User: The target is a gamma-glutamylcyclotransferase AIG2-like domain-containing protein from the TACK group.

Target sequence: MPGVDIWYFAFGSNMSTRRMKKAIGHWNDARRAILRGYEAGFFSYSQQWGCGVLDLVEREGANVPGVAYLIDDERANVLDRYEGVPSIARRLHVRVEVEGLGEVDAYTYVMVDRRKFVQPSKAYLDSLVSGLREWGYGERVEEILRRARSPGS

Starting nanobody: QVQLVESGGGLVQAGGSLRLSCAASGSTFGIDVMGWYRQAPGKQRELVAVINSDGNTYYADSVEGRSTISSDNAKNTVYLQLSSLKPEDTAVYYCNARRRIDWDAFEYEDYWGQGTQVTVSS

Modelled complex:
């Protein structure tokens, strides 16, 4: 299916362009983006990472920093396989505010099975922090690290 | 090549407890997650509990609060303590070990044990 480009919103480890290049090789554009009305937290286990990873929950008044990648349908299908669609993850239709473009229709991935908290690994957190800093989200790092700590530990 | 040897399965009354053990041997360098899956007759294999090299654990909802996974890194062994057992816990329990090859490309190798039967009578 040639020529159909879609916006993919990455809010986790896929904010790292090094990781995205290994996953899909190419994108037509990549920009900072904000997803409003959601909160990111460590609610899901990833067999790929072997730990808790970021996932989304609806939360009025909250927002999630990320990267919007413009990709073709073929590459979106490759990402579906990476994320384990449909049994592990599913696409979620969202509107995101893309730097320089305003609000656009996009999709993101959310995990099918969610919990109150699943502990992330140091390796995952390092990847996440690296991605946040790559895109100038350094001010968001401390909040994410606080969310990575289990209450009572 | 990694070899996983499970033990500790058997027949137990409902409400009872079992401790499963899994010893890993061979080329164990790079194993970053170990744990337990189970498969009941006619069902798909499902995750029970895992522990990673940071010591962090994850449990399926069905066994949360009734199970504890732990590791003895000196012996390359993981343990699963199951308590308050129910007939629904009846399954073959498989040990799994995962070796990470490339973090950025999600390349890893899975190794599986032969399984140990757990049967919980009512």

How does the nanobody sit on it?

Expert: Mainly through CDR2 and CDR3. Numbering sequentially along each chain, without an antibody scheme, CDR2 lies against target Tyr45 and the stretch from Arg115 to Lys122. CDR3 meets the target loop around Trp49 and the helical residues Arg18, Arg19 and Lys22. All structures and effects on binding described here come from computation, not experiment.

User: What does Asp54Asn do in the binder?

Expert: Asp54, in CDR2, hydrogen-bonds to the backbone of target Lys122. The substitution brings a large predicted loss, with no reliable pose. Asparagine keeps the shape but drops the charge, which probably suits this backbone at the start of a helix.

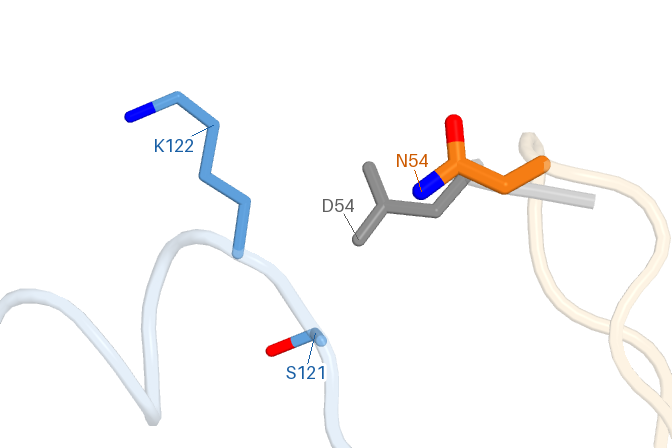
Asp54Asn beside target Ser121 and Lys122, with the old side chain gray, the new one orange and target residues blue. In every panel, a dashed line is a polar contact in that particular model; the text counts only contacts that most of the models share.

User: And Asp54Gln with Asp102Phe?

Expert: Asp54 bonds to that backbone, while Asp102 in CDR3 forms a salt bridge with target Lys22. The pair is computed to be strongly unfavorable, and the binder's placement becomes uncertain. Losing either acid could be responsible.

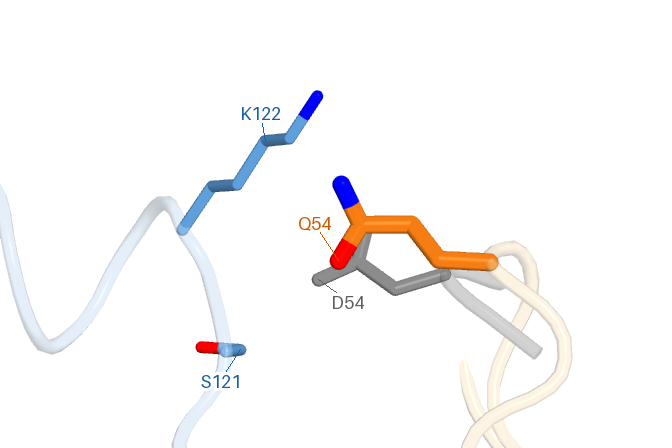
Asp54Gln, overlaid on the parent's pose, near target Ser121 and Lys122.

User: What about Asp104Asn?

Expert: Asp104 in CDR3 makes salt bridges with target Arg18 and Arg19 and rests against Lys22. This substitution is predicted to destabilize the complex greatly. No convincing pose emerges, suggesting that this basic patch needs a negative partner.

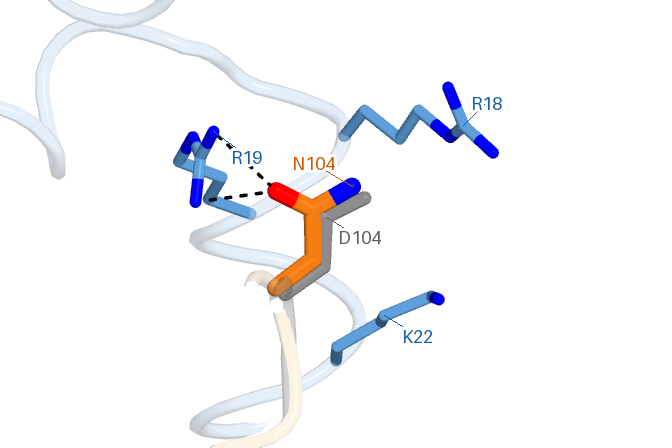
Asp104Asn with target Arg18, Arg19 and Lys22.

User: How does Tyr58Phe fare?

Expert: Tyr58 in CDR2 lies against target Tyr45, Arg115 and Val118, and hydrogen-bonds to Arg115. The result is a predicted gain, making this design the parent, the base for further substitutions. Phe58 keeps the packing without the hydrogen bond, so the ring seems to matter more than the hydroxyl, which may be costly to bury.

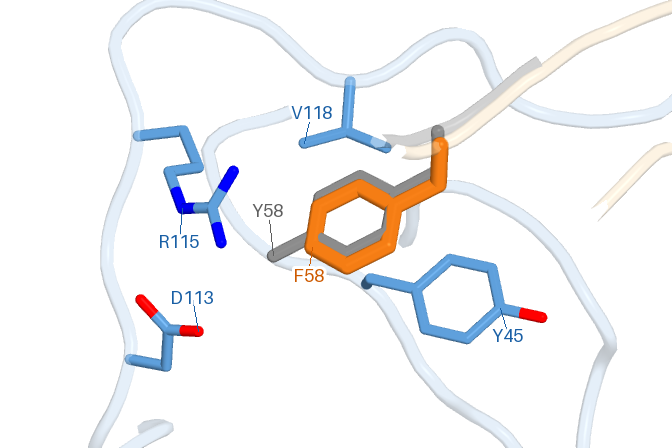
Tyr58Phe among target Tyr45, Arg115 and Val118.

User: What does Asp54Asn do in this parent?

Expert: Here Asp54 touches target Ser121 as well as bonding to the Lys122 backbone. The predicted loss is again large. The pose is unresolved, which again points to the missing charge.

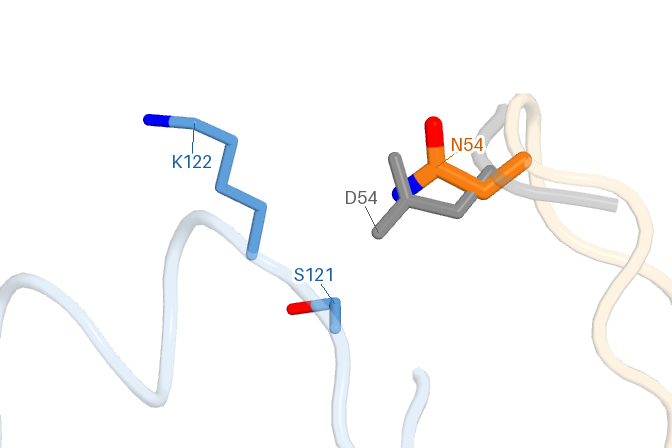
Asp54Asn next to target Ser121 and Lys122.

User: And Asn52Thr with Phe106Leu?

Expert: Asn52 in CDR2 hydrogen-bonds to the backbone of target Gly50, and Phe106 in CDR3 nestles among target Arg19, Gln48, Trp49 and Tyr82. Together the substitutions are computed to be highly unfavorable. Leu106 keeps those neighbors, but Thr52 only grazes Gly50, and binder Asp54 loses its contacts. A disturbed CDR2 is a plausible cause, though neither substitution is isolated.

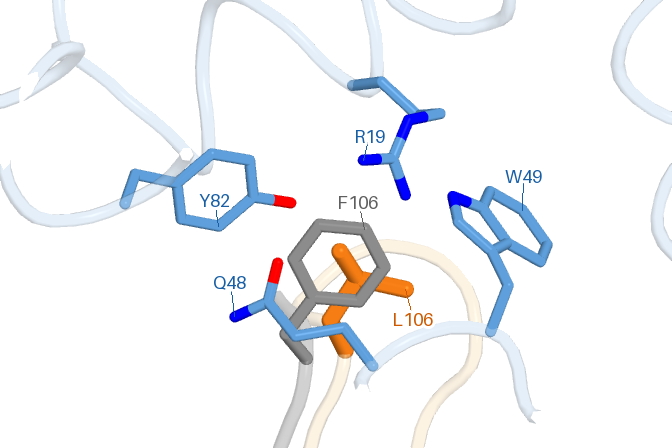
Phe106Leu among target Arg19, Gln48, Trp49 and Tyr82.

User: What about Arg100Phe with Phe106Leu?

Expert: Arg100 in CDR3 hydrogen-bonds to the backbone of target Gln48, and Phe106 sits as just described. This pair is predicted to stabilize the complex, and both carry forward. Phe100 lies against target Gln48 and Trp49, Leu106 keeps its neighbors except Tyr82, and binder Leu47 reaches target Tyr45. Binder Asn52 and Asp54 lose their backbone bonds. Added nonpolar packing may outweigh those losses, but the credit belongs to the pair.

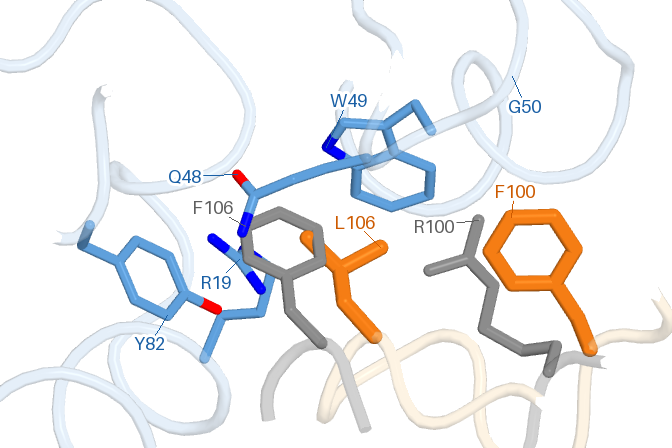
Arg100Phe and Phe106Leu with target Arg19, Gln48, Trp49 and Tyr82.

User: How does Asp54Glu fare?

Expert: In this parent, Asp54 has no consistent contact with the target. The substitution is computed to be favorable and joins the parent. Glu54 touches target Ser121 and bonds to the Lys122 backbone, probably because it carries the same charge with a longer reach.

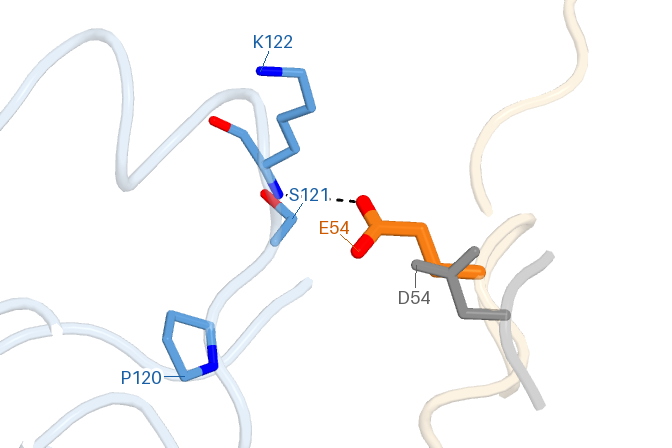
Asp54Glu beside target Pro120, Ser121 and Lys122.

User: And Phe58Leu with Asp104Leu?

Expert: Phe58 sits against target Tyr45, Arg115 and Val118. Asp104 now forms a salt bridge with target Arg18, touches Lys22 and bonds through its own backbone to Arg19. A large predicted loss follows, without a dependable pose. Both an aromatic ring and a charge are gone, and their effects cannot be separated.

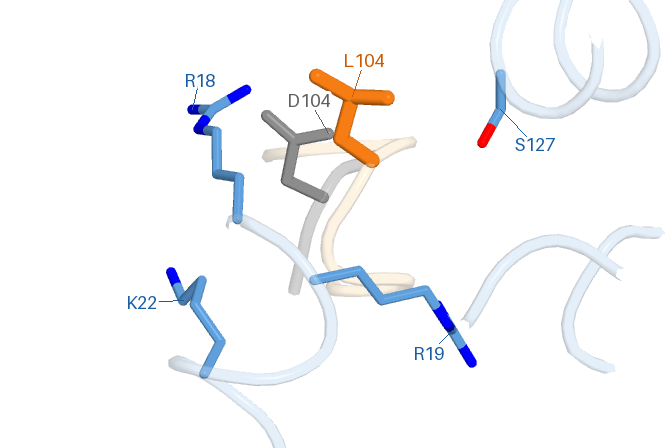
Asp104Leu near target Arg18, Arg19 and Lys22.

User: What does Arg98Met do?

Expert: Arg98 in CDR3 hydrogen-bonds to the backbone of target Gln47. Methionine is predicted to destabilize the complex severely, and the binder cannot be placed with confidence. The likely reason is that its side chain cannot donate that bond.

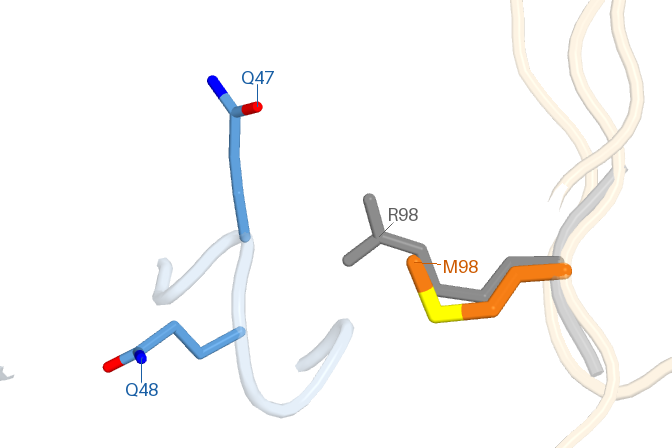
Arg98Met, overlaid on the parent's pose, near target Gln47 and Gln48.

User: What about Phe58Asp?

Expert: The Phe58 ring contacts target Tyr45, Arg115 and Val118. Aspartate is computed to be very unfavorable, leaving no clear pose. It could in principle pair with Arg115, but it probably gives up too much packing and may repel target Asp113.

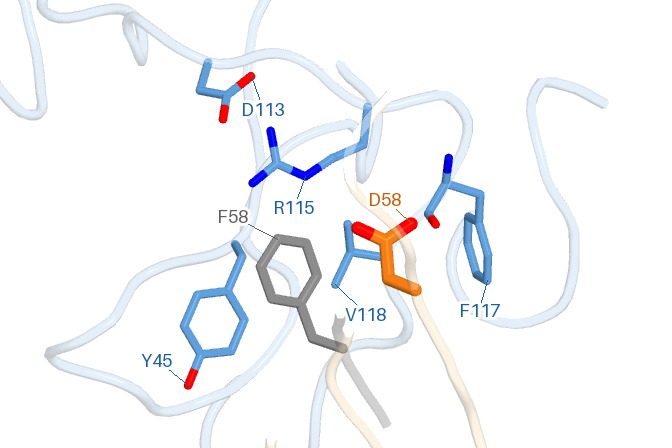
Phe58Asp among target Tyr45, Asp113, Arg115 and Val118.

User: And Trp103Pro?

Expert: Trp103 in CDR3 rests on target Trp49 and Ala123. The outcome is a predicted loss. Pro103 touches only Trp49, binder Asp102 switches its salt bridge from target Lys22 to Arg18, and binder Asp104 loses its backbone bond to target Arg19. Proline likely covers less surface and reshapes the loop.

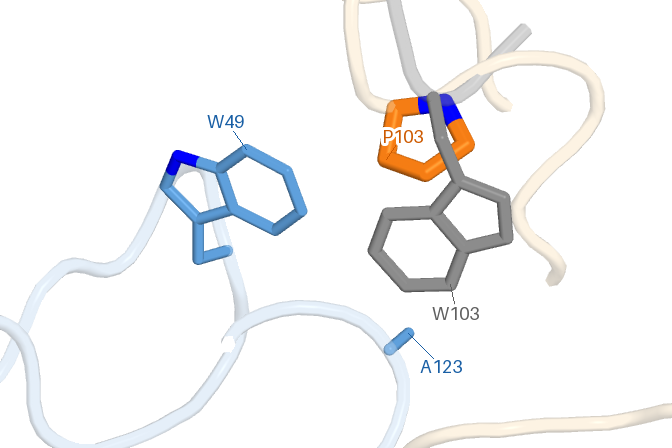
Trp103Pro with target Trp49 and Ala123.

User: How does Val33Pro with Phe58Leu fare?

Expert: Val33 in CDR1 only brushes target Tyr45 and Gly50, while Phe58 occupies its site by target Tyr45, Arg115 and Val118. The design shows a large predicted loss and no trustworthy pose. Proline may distort the backbone, or leucine may replace the ring poorly.

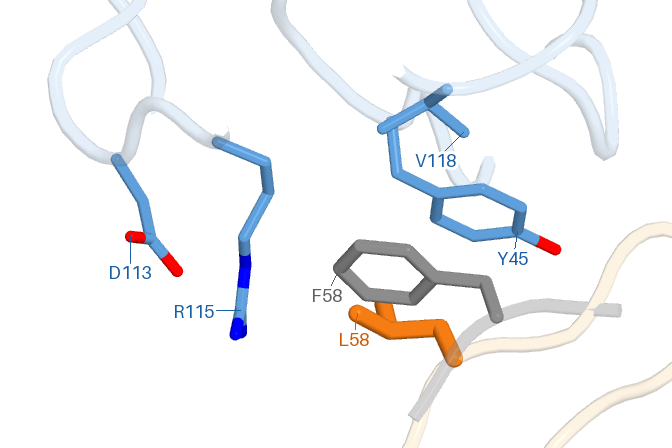
Phe58Leu among target Tyr45, Arg115 and Val118.

User: What about Asp104Asn with Leu106Phe?

Expert: Asp104 engages target Arg18, Arg19 and Lys22, and Leu106 touches target Arg19, Gln48 and Trp49. The combination is predicted to destabilize the complex markedly. Phe106 regains target Tyr82, but Asn104 merely skims the basic patch. The lost charge is the likelier cause, given the earlier result for Asp104Asn alone.

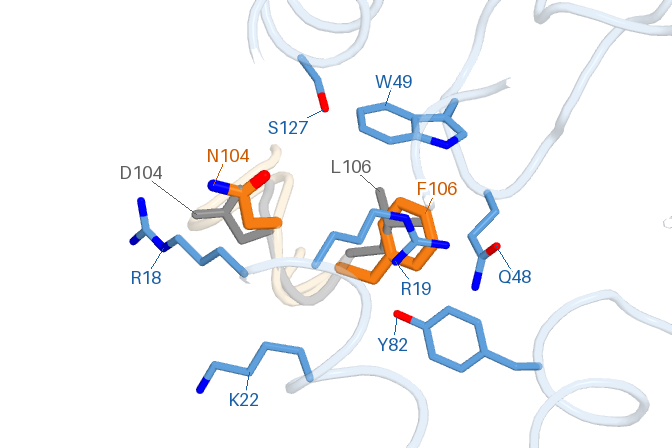
Asp104Asn and Leu106Phe with target Arg18, Arg19, Lys22, Trp49 and Tyr82.

User: What does Glu54Tyr do?

Expert: Glu54 contacts target Ser121 and the Lys122 backbone. The predicted loss is large. Tyr54 hardly reaches Lys122, and binder Glu107 replaces Asp102 as the partner of target Lys22. Once more, a neutral side chain seems unable to stand in for the acid.

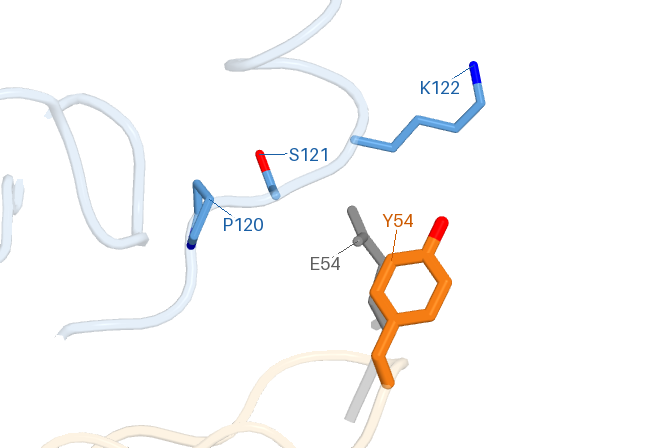
Glu54Tyr beside target Pro120, Ser121 and Lys122.

User: And Val33Ile?

Expert: Val33 makes only glancing contact with target Tyr45 and Gly50. Predicted binding is essentially unchanged, so the parent stays. Ile33 rests against Gly50, a contact that apparently adds little.

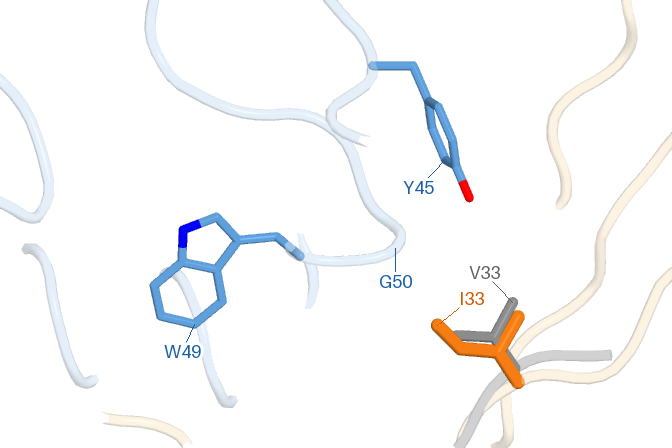
Val33Ile near target Tyr45, Trp49 and Gly50.

User: Which design is best overall?

Expert: The one carrying Asp54Glu, Tyr58Phe, Arg100Phe and Phe106Leu. It shows a large predicted gain over the start, with a confidently modelled interface.

Its sequence: QVQLVESGGGLVQAGGSLRLSCAASGSTFGIDVMGWYRQAPGKQRELVAVINSEGNTFYADSVEGRSTISSDNAKNTVYLQLSSLKPEDTAVYYCNARRFIDWDALEYEDYWGQGTQVTVSS

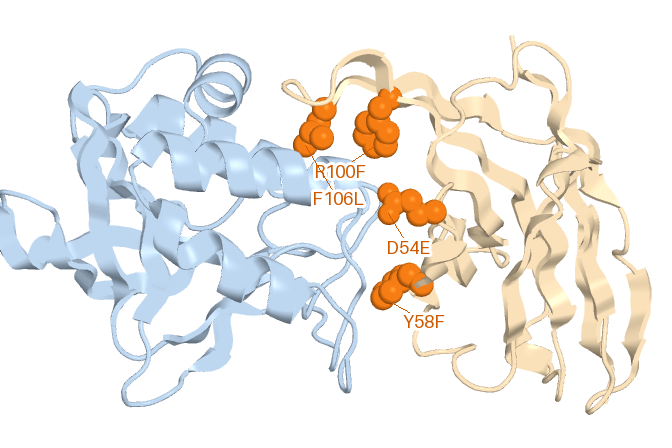
The final complex, with the target pale blue, the binder pale orange and side chains that differ from the start as orange spheres.

User: What does this target want from a binder?

Expert: The predictions favor acids at two binder sites: position 104, facing the target's basic helix, and position 54, where glutamate reaches the target Lys122 backbone. They also favor phenylalanine at 58 against target Tyr45, Arg115 and Val118, and arginine at 98 for the target Gln47 backbone. Around target Trp49, they favor keeping Trp103 and adding Phe100 and Leu106, which are supported only as a pair.

Binder Asp61 and Glu64 form salt bridges with target Arg115, as binder Asp102 does with target Lys22, though none is tested alone. Position 33 tolerates valine or isoleucine.

The predictions argue against neutralizing 54 or 104, removing the ring at 58, and placing methionine at 98 or proline at 103.